Client: The target is a death-on-curing family toxin from a type II toxin-antitoxin system of Streptomyces.

Target sequence: MHRPRARMFGTPAYEDPYEQAAALLHAIATNHPLVDGNKRTAWLAAATFLAVNGIDLADTDQELAYNLVIDVAAGHETEIARIAGRLRSL

Starting nanobody: QVQLVESGGGLVQAGGSLRLACIASGRTDSLAAMAWFRQAPGKEREFVAAIRRKDGSTYYGESVKGRFTISRDNAKNTVYLQMNRLKPEDTAVYFCAASYIFSPDGLRPENMDFWGQGTQVTVSS

The two are predicted to dock like this:
Amino acid sequence: MHRPRARMFGTPAYEDPYEQAAALLHAIATNHPLVDGNKRTAWLAAATFLAVNGIDLADTDQELAYNLVIDVAAGHETEIARIAGRLRSL
Amino acid sequence: QVQLVESGGGLVQAGGSLRLACIASGRTDSLAAMAWFRQAPGKEREFVAAIRRKDGSTYYGESVKGRFTISRDNAKNTVYLQMNRLKPEDTAVYFCAASYIFSPDGLRPENMDFWGQGTQVTVSS
Repeated sequence: MHRPRARMFGTPAYEDPYEQAAALLHAIATNHPLVDGNKRTAWLAAATFLAVNGIDLADTDQELAYNLVIDVAAGHETEIARIAGRLRSL
Repeated sequence: QVQLVESGGGLVQAGGSLRLACIASGRTDSLAAMAWFRQAPGKEREFVAAIRRKDGSTYYGESVKGRFTISRDNAKNTVYLQMNRLKPEDTAVYFCAASYIFSPDGLRPENMDFWGQGTQVTVSS
């Protein structure tokens, strides 16, 4: 039996900080996908969340990070687990 | 939305060399890694080599380490596999693969997002 830790978007809790950051990124990036500043806001929120949880993305591939946010905003990347995997790959 | 096209396969004598190329086109800016896999008749597709976009680090299957070299030309979105000291056991269809996600422990066929059509390499005795 699984025990949800917290409820985001009606699913069992994400225990992995990368999945939590991915859920946050997805929620913000898809809210207003055509607004230019929204992508930057989504990235900042996810990166700040990871930083508070001890995961520093300061030395990441910035182009991959930007393209991840673009793909999420455009609906080309929709699964939280995959977004988390891409965050881990930065 | 990413297309991978392999070239360079063929017939070669044991001890010889071949160089495979894989040209990626389409939405390539999101790729975190490119890789080569191979499949011999009656066997499962196995990992050969990978190169990570972030730092250019390379990874090799144990059976090819020291004989094969993967390299990348970022300007041409092209990855190469230099295969030296080829053995009959290297006979297989070689596939180019690419992924948005990279993990050293995840260099397996099910984790790749895109595949090329494959190119035959045959090593004769």

Residues are counted straight along each chain. The structures are computed models, and every verdict on binding is read from those models, not measured at the bench.

The first candidate makes two replacements. Leu31Tyr is in CDR1, where the leucine only grazes the target's Leu64. Ile101Leu is in CDR3, where the isoleucine packs against Arg82, Gly85 and Arg86 on a target helix. What happens?

Consultant: The pair is predicted to impair binding, so the working design stays as it is. The model finds no dependable placement for either new side chain, so there are no new contacts to read. Leucine is as large as isoleucine but branches differently, which may suit the helix less well. Still, the tyrosine arrives at the same time, and the two effects can't be separated.

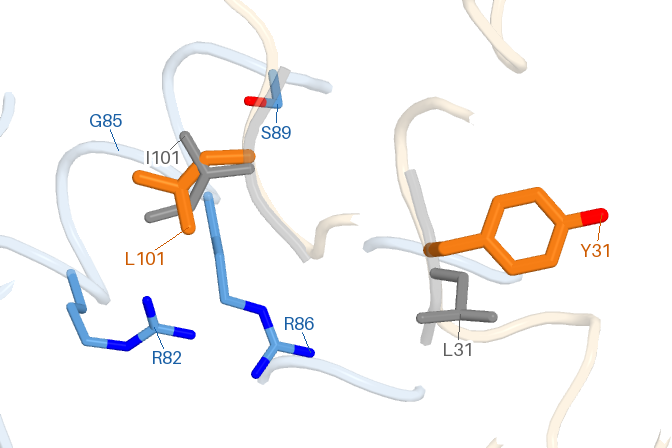
Close-up of Leu31Tyr and Ile101Leu, with the old side chains in gray, the new ones in orange and the target's Arg82, Gly85, Arg86 and Ser89 in blue. Only one of the repeated predictions is pictured each time, with dashes for its possible hydrogen bonds; the discussion ignores those that don't recur across predictions.

Client: Next is a single replacement in CDR3, Phe102Val. The phenylalanine's listed contact is a hydrogen bond from its backbone to the target's Ser89.

Consultant: This one is also predicted to impair binding, and the working design is unchanged. The loop's position becomes uncertain. Valine has a backbone too, so the lost hydrogen bond is not a full explanation. A plausible inference is that the large aromatic side chain helps hold the loop in shape.

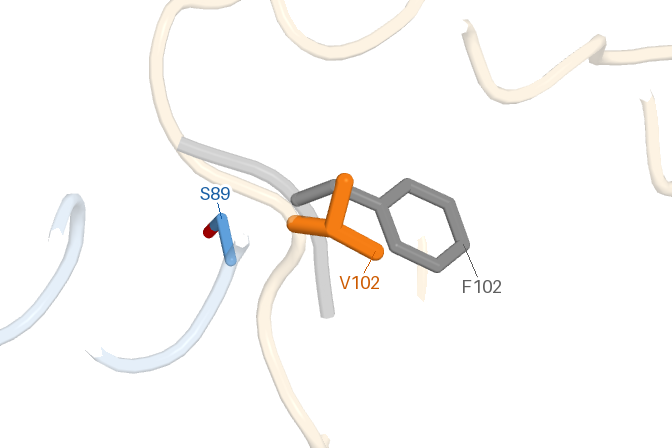
Close-up of Phe102Val beside the target's Ser89.

Client: The third candidate brings back Ile101Leu and adds Asp113Glu, also in CDR3. Asp113 forms a salt bridge with the target's Arg82, and Ile101 still packs on Arg82, Gly85 and Arg86.

Consultant: Binding is predicted to be impaired by a large margin, and neither replacement is kept. Again the model gives no trustworthy position for the new residues. Glutamate keeps the negative charge but is longer, so perhaps the space facing Arg82 favors the shorter acid. That remains tentative, because Leu101 could account for some or all of the loss.

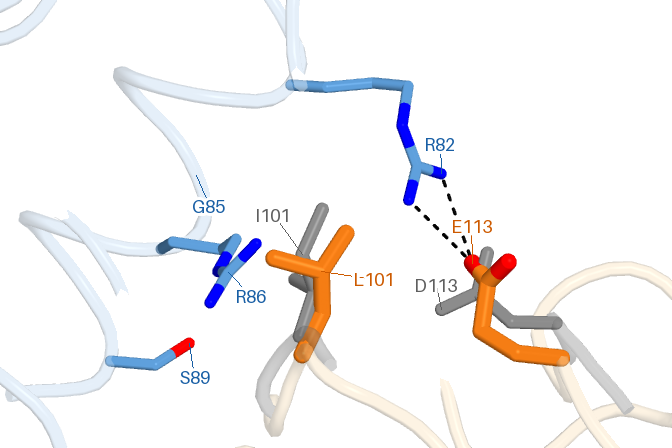
Close-up of Ile101Leu and Asp113Glu near the target's Arg82, Gly85, Arg86 and Ser89.

Client: Now Asp29Ser in CDR1 with Tyr100Phe in CDR3. Asp29 has a backbone hydrogen bond to the target's Asn67, but its negative charge lies close to the target's Glu63. Tyr100 packs on the target's Arg86.

Consultant: Together they are predicted to improve binding, and both are carried into the working design. Ser29 keeps the backbone bond to Asn67, adds a side-chain hydrogen bond to the same residue and packs on Glu63. Phe100 still packs on Arg86. Nearby, the binder's Ser30 exchanges a hydrogen bond to Asp71 for packing on Asn67, and Arg52 loses its bond to the backbone of Ser89. Removing an acid that faces another acid is a likely reason for the gain, though the pair doesn't show how much each replacement contributes.

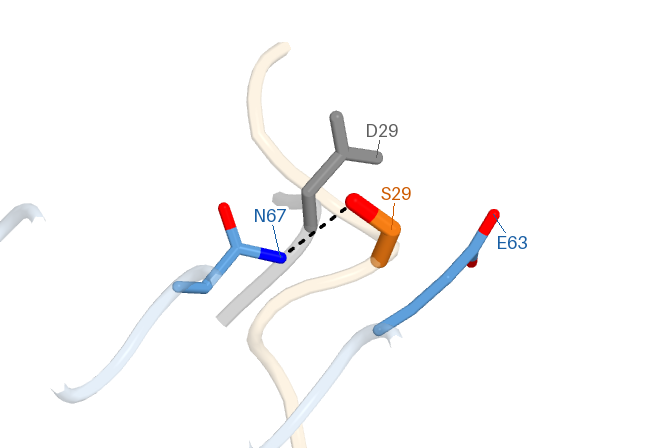
Close-up of Asp29Ser with the target's Glu63 and Asn67.

Client: Position 101 returns, this time alone: Ile101Val. The isoleucine's contacts are the same three helix residues, Arg82, Gly85 and Arg86.

Consultant: It is predicted to impair binding, so isoleucine stays. Val101 still packs on Gly85 and Arg86 but no longer reaches Arg82, which fits its smaller side chain. The binder's Arg52 regains its hydrogen bond to the backbone of Ser89, yet that doesn't make up for the change.

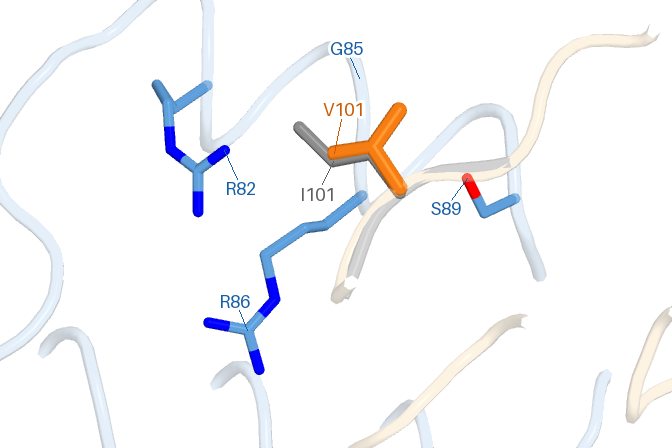
Close-up of Ile101Val near the target's Arg82, Gly85, Arg86 and Ser89.

Client: The next candidate joins Leu31Val in CDR1 to Asp55Gly in CDR2. Leu31 grazes the target's Leu64, and Asp55 has no steady contact with the target.

Consultant: The pair is predicted to improve binding, and both replacements join the working design. Val31 touches Leu64 as lightly as leucine did, and Gly55 makes no contact. The differences are at their neighbors: Arg52 bonds to the backbone of Ser89 and Arg53 packs on Glu63, while Ser30 loses its packing on Asn67. The direct contacts of the two replaced residues don't explain the gain, and it can't be assigned to either one.

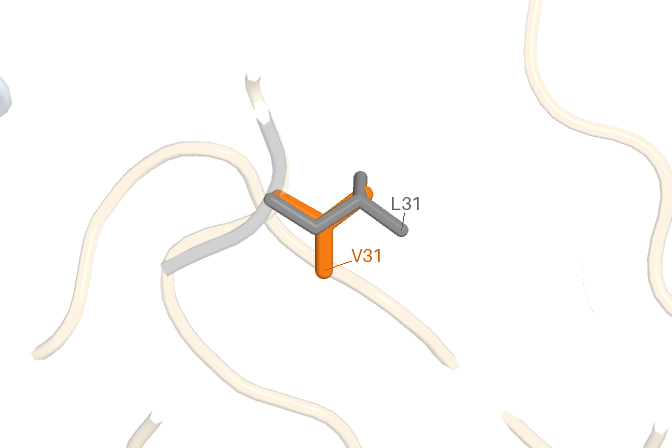
Close-up of Leu31Val, with no target residue near enough to be drawn.

Client: What about Val31Ile with Asp113Asn? Val31 has only that faint touch on Leu64, and Asp113 holds its salt bridge with the target's Arg82.

Consultant: Binding is predicted to be impaired, and by a lot, so both are dropped. The model no longer places either residue reliably. Asparagine is close to aspartate in size but has no charge, so it can't form the salt bridge. That is a reasonable suspect, although Ile31 is changed at the same time.

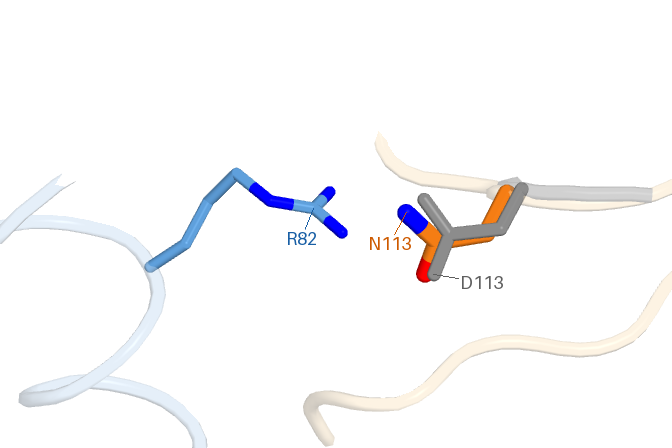
Close-up of Asp113Asn beside the target's Arg82.

Client: Then Asp113Ile on its own, which puts a greasy side chain in place of the salt bridge with Arg82.

Consultant: The prediction is a large impairment, and aspartate remains. No new contact can be read with confidence. With nothing else altered, the loss belongs to this position. The probable cause is that isoleucine offers neither charge nor polarity to a positively charged arginine.

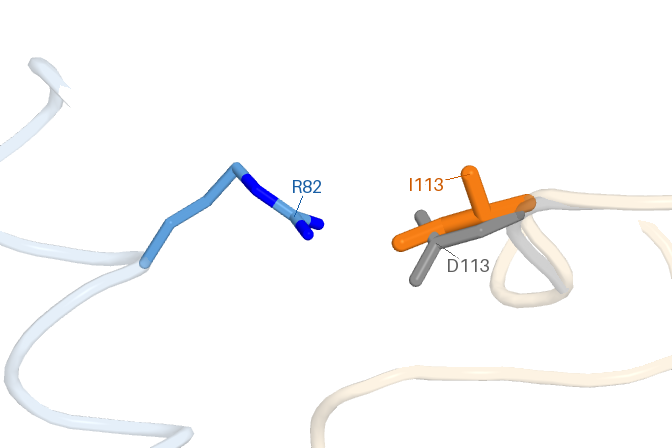
Close-up of Asp113Ile near the target's Arg82, with the variant laid onto the earlier design's pose.

Client: The following candidate puts leucine back with Val31Leu and adds Ala33Phe, both in CDR1. Val31 barely meets Leu64, and Ala33 has no steady contact with the target.

Consultant: It is predicted to impair binding, and the working design keeps Val31 and Ala33. Leu31 makes the same faint contact, and Phe33 makes none. The interface contacts therefore don't explain the result. A bulky phenylalanine might disturb the binder's own packing, but the pair leaves that open.

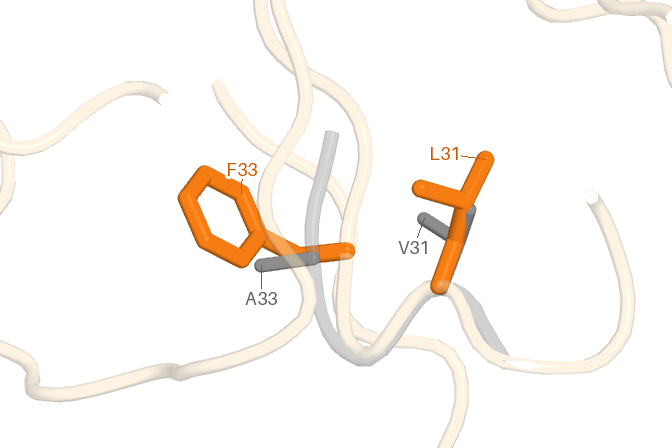
Close-up of Val31Leu and Ala33Phe, with no target residue near enough to be drawn.

Client: Phe100Tyr comes alone, undoing an earlier replacement in CDR3. Phe100 packs on the target's Arg86.

Consultant: This is predicted to improve binding, so Tyr100 returns to the working design. It packs on Arg86 just as phenylalanine did. Around it, the binder's Arg27 gains a hydrogen bond to Asn67 and is no longer crowded by the like charge of Arg86. Ser30 packs on Asn67 again, while Arg53 stops packing on Glu63. Tyrosine's polar hydroxyl may suit this charged surface better, though the model shows no direct bond from it.

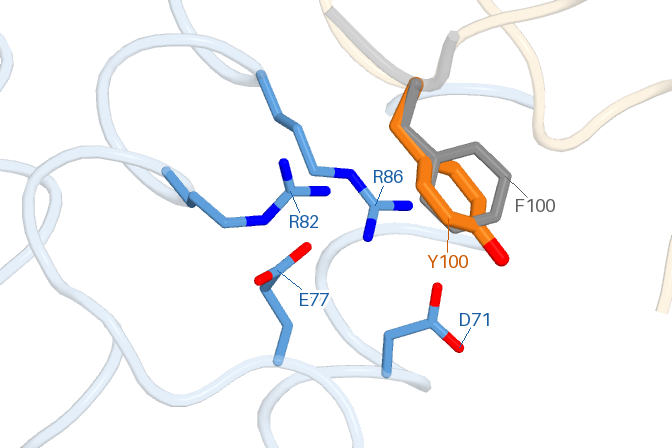
Close-up of Phe100Tyr with the target's Asp71, Glu77, Arg82 and Arg86.

Client: Ser30Leu in CDR1 is now paired with Tyr100Ser in CDR3. Ser30 packs on the target's Asn67, and Tyr100 on Arg86.

Consultant: Binding is predicted to be greatly impaired, and neither is adopted. The nanobody settles in a different place: Leu30 packs on the target's Leu44, Ala47 and Thr48, and the backbone of Ser100 bonds to Trp43. One reading is that a greasy residue at 30 favors a greasier patch while a small serine at 100 gives up the aromatic packing. The two causes can't be told apart.

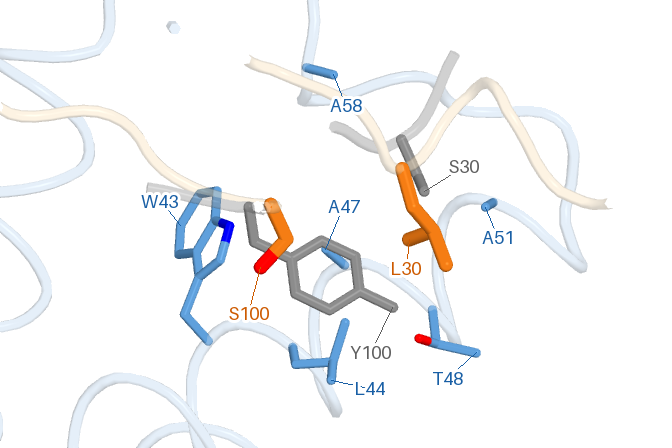
Close-up of Ser30Leu and Tyr100Ser with the target's Trp43, Leu44, Ala47, Thr48, Ala51 and Ala58, the old binder laid onto the new pose.

Client: Next are Arg52Gly in CDR2 and Tyr100Pro in CDR3. The side chain of Arg52 bonds to the backbone of the target's Ser89, and Tyr100 packs on Arg86.

Consultant: Again a large impairment is predicted, and the working design stands. The pose is too uncertain to show new contacts. Glycine has no side chain to reach Ser89, and proline is neither aromatic nor flexible, so either could do harm. Their shares are unknown.

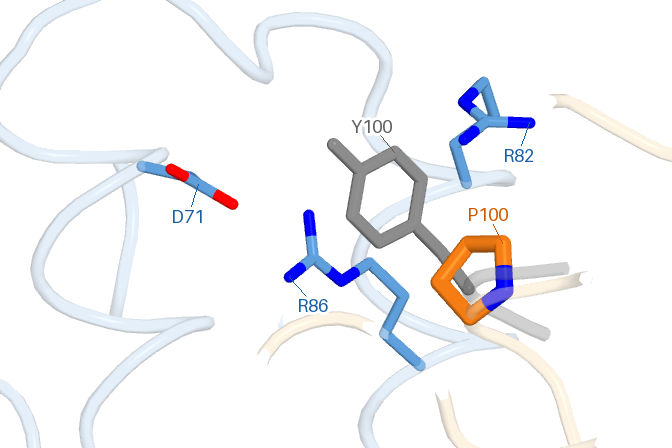
Close-up of Tyr100Pro near the target's Asp71, Arg82 and Arg86, with the variant laid onto the earlier design's pose.

Client: Two CDR1 replacements follow, Arg27Ala and Ser29Thr. Arg27 forms a salt bridge with the target's Asp71 and a hydrogen bond to Asn67. Ser29 packs on Glu63 and bonds to Asn67 through both backbone and side chain.

Consultant: The pair is predicted to impair binding severely, so both original residues stay. Thr29 reproduces every contact of Ser29, whereas Ala27 has no steady contact at all. The lost charge at 27 is the likelier cause, but threonine isn't cleared by this test.

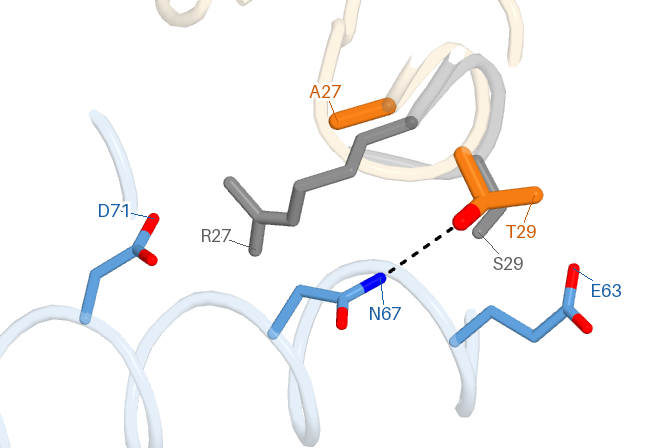
Close-up of Arg27Ala and Ser29Thr with the target's Glu63, Asn67 and Asp71.

Client: How about Ser29Arg with Arg53Lys in CDR2? Ser29 has the contacts just described. Arg53 forms salt bridges with the target's Asp61 and Glu63 and packs on Asp61 and Leu64.

Consultant: Predicted binding is essentially unchanged, and the replacements are not carried forward. Lys53 keeps all of Arg53's contacts, as its matching positive charge would allow. Arg29 gains a salt bridge with Glu63 but gives up the hydrogen bonds to Asn67. Arg27 and Ser30 also shift their contacts, and gains and losses seem to balance.

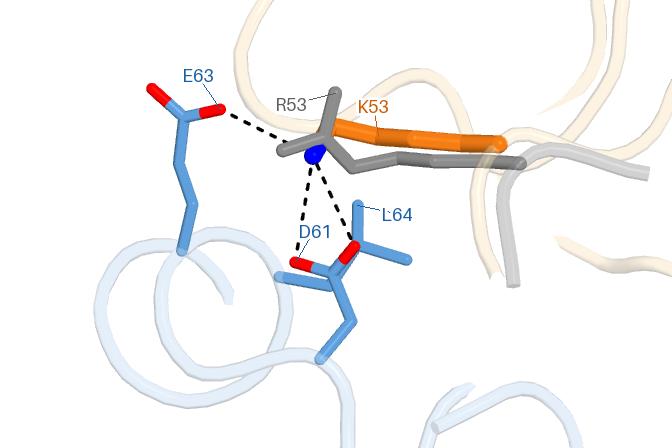
Close-up of Arg53Lys with the target's Asp61, Glu63 and Leu64.

Client: Arg27Glu with Val31Ile, then. Arg27 holds Asp71 and Asn67, and Val31 just brushes Leu64.

Consultant: A large impairment is predicted, and the working design doesn't change. Neither new residue is placed with confidence. Glu27 would set a negative charge against the target's Asp71, a likely source of repulsion, though Ile31 may contribute.

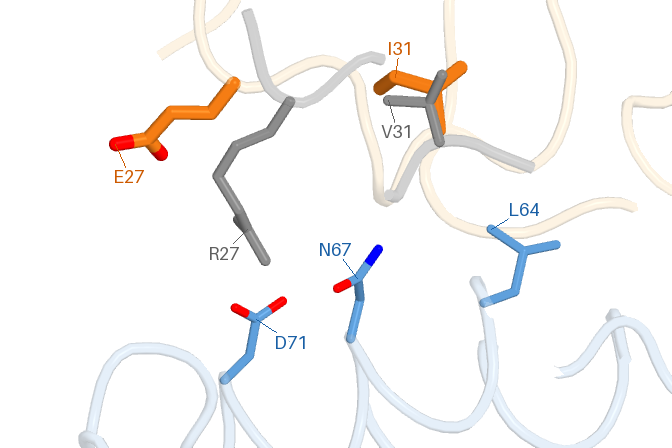
Close-up of Arg27Glu and Val31Ile with the target's Leu64, Asn67 and Asp71.

Client: And Ser29Thr with Ser30Gly? Ser29 packs on Glu63 and bonds to Asn67, and Ser30 packs on Asn67.

Consultant: This too is predicted to impair binding by a wide margin, and both serines stay. The model offers no reliable contacts for the new pair. Glycine removes the side chain that packs on Asn67 and may loosen the loop, but Thr29 could share the blame.

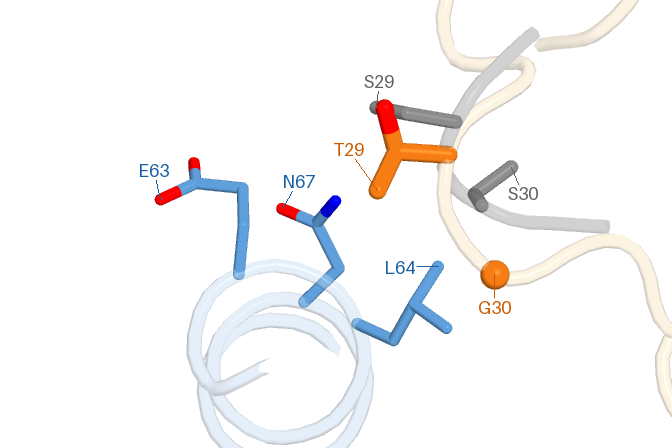
Close-up of Ser29Thr and Ser30Gly with the target's Glu63, Leu64 and Asn67.

Client: Which design stands as the overall best?

Consultant: It is the one reached with Phe100Tyr. Compared with the start, it carries Asp29Ser, Leu31Val and Asp55Gly, with the original Tyr100 restored. Its predicted improvement over the start is large, and its modelled pose is confident.

Best design: QVQLVESGGGLVQAGGSLRLACIASGRTSSVAAMAWFRQAPGKEREFVAAIRRKGGSTYYGESVKGRFTISRDNAKNTVYLQMNRLKPEDTAVYFCAASYIFSPDGLRPENMDFWGQGTQVTVSS

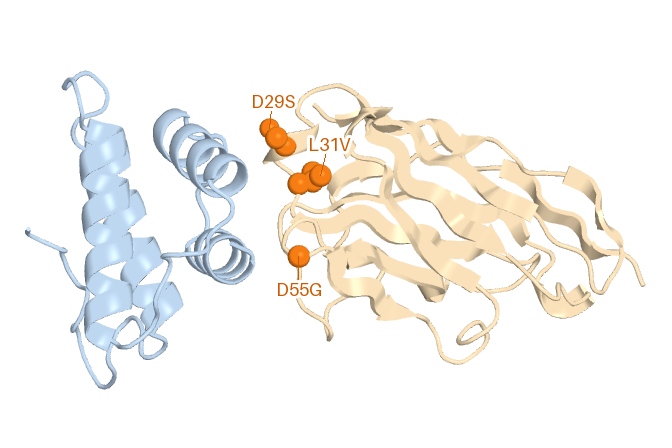
The whole final complex, with the target in pale blue, the binder in pale orange and the side chains that differ from the start as orange spheres.

Client: So what does this target want from a binder?

Consultant: The predictions favor matching its charges. In CDR3, position 113 wants aspartate facing the target's Arg82: isoleucine alone is heavily penalized, and asparagine and glutamate fare badly in pairs. In CDR1, position 27 appears to want a positive charge for Asp71, since alanine and glutamate both fail, though each has a partner. In CDR2, position 53 seems to accept arginine or lysine opposite Asp61 and Glu63. Arg52 and Lys54 reach the backbone at the chain's end, but Arg52 is tested only in a pair and Lys54 not at all.

Shape matters beside those charges. Position 101 favors isoleucine, as valine alone is worse and leucine does poorly in pairs. Position 102 favors phenylalanine over valine, and position 100 favors tyrosine over phenylalanine, with serine and proline faring badly in company.

Near Glu63 and Asn67, small polar serines at 29 and 30 look suitable. Avoid an acid at 29, with the caution that its removal is tested only in a pair; arginine there looks tolerable, while threonine appears only in failing pairs. Valine at 31 and glycine at 55 belong to the best design, but their separate value is unproven. Above all, the predictions advise against losing the acid at 113 or trimming the side chains at 101 and 102.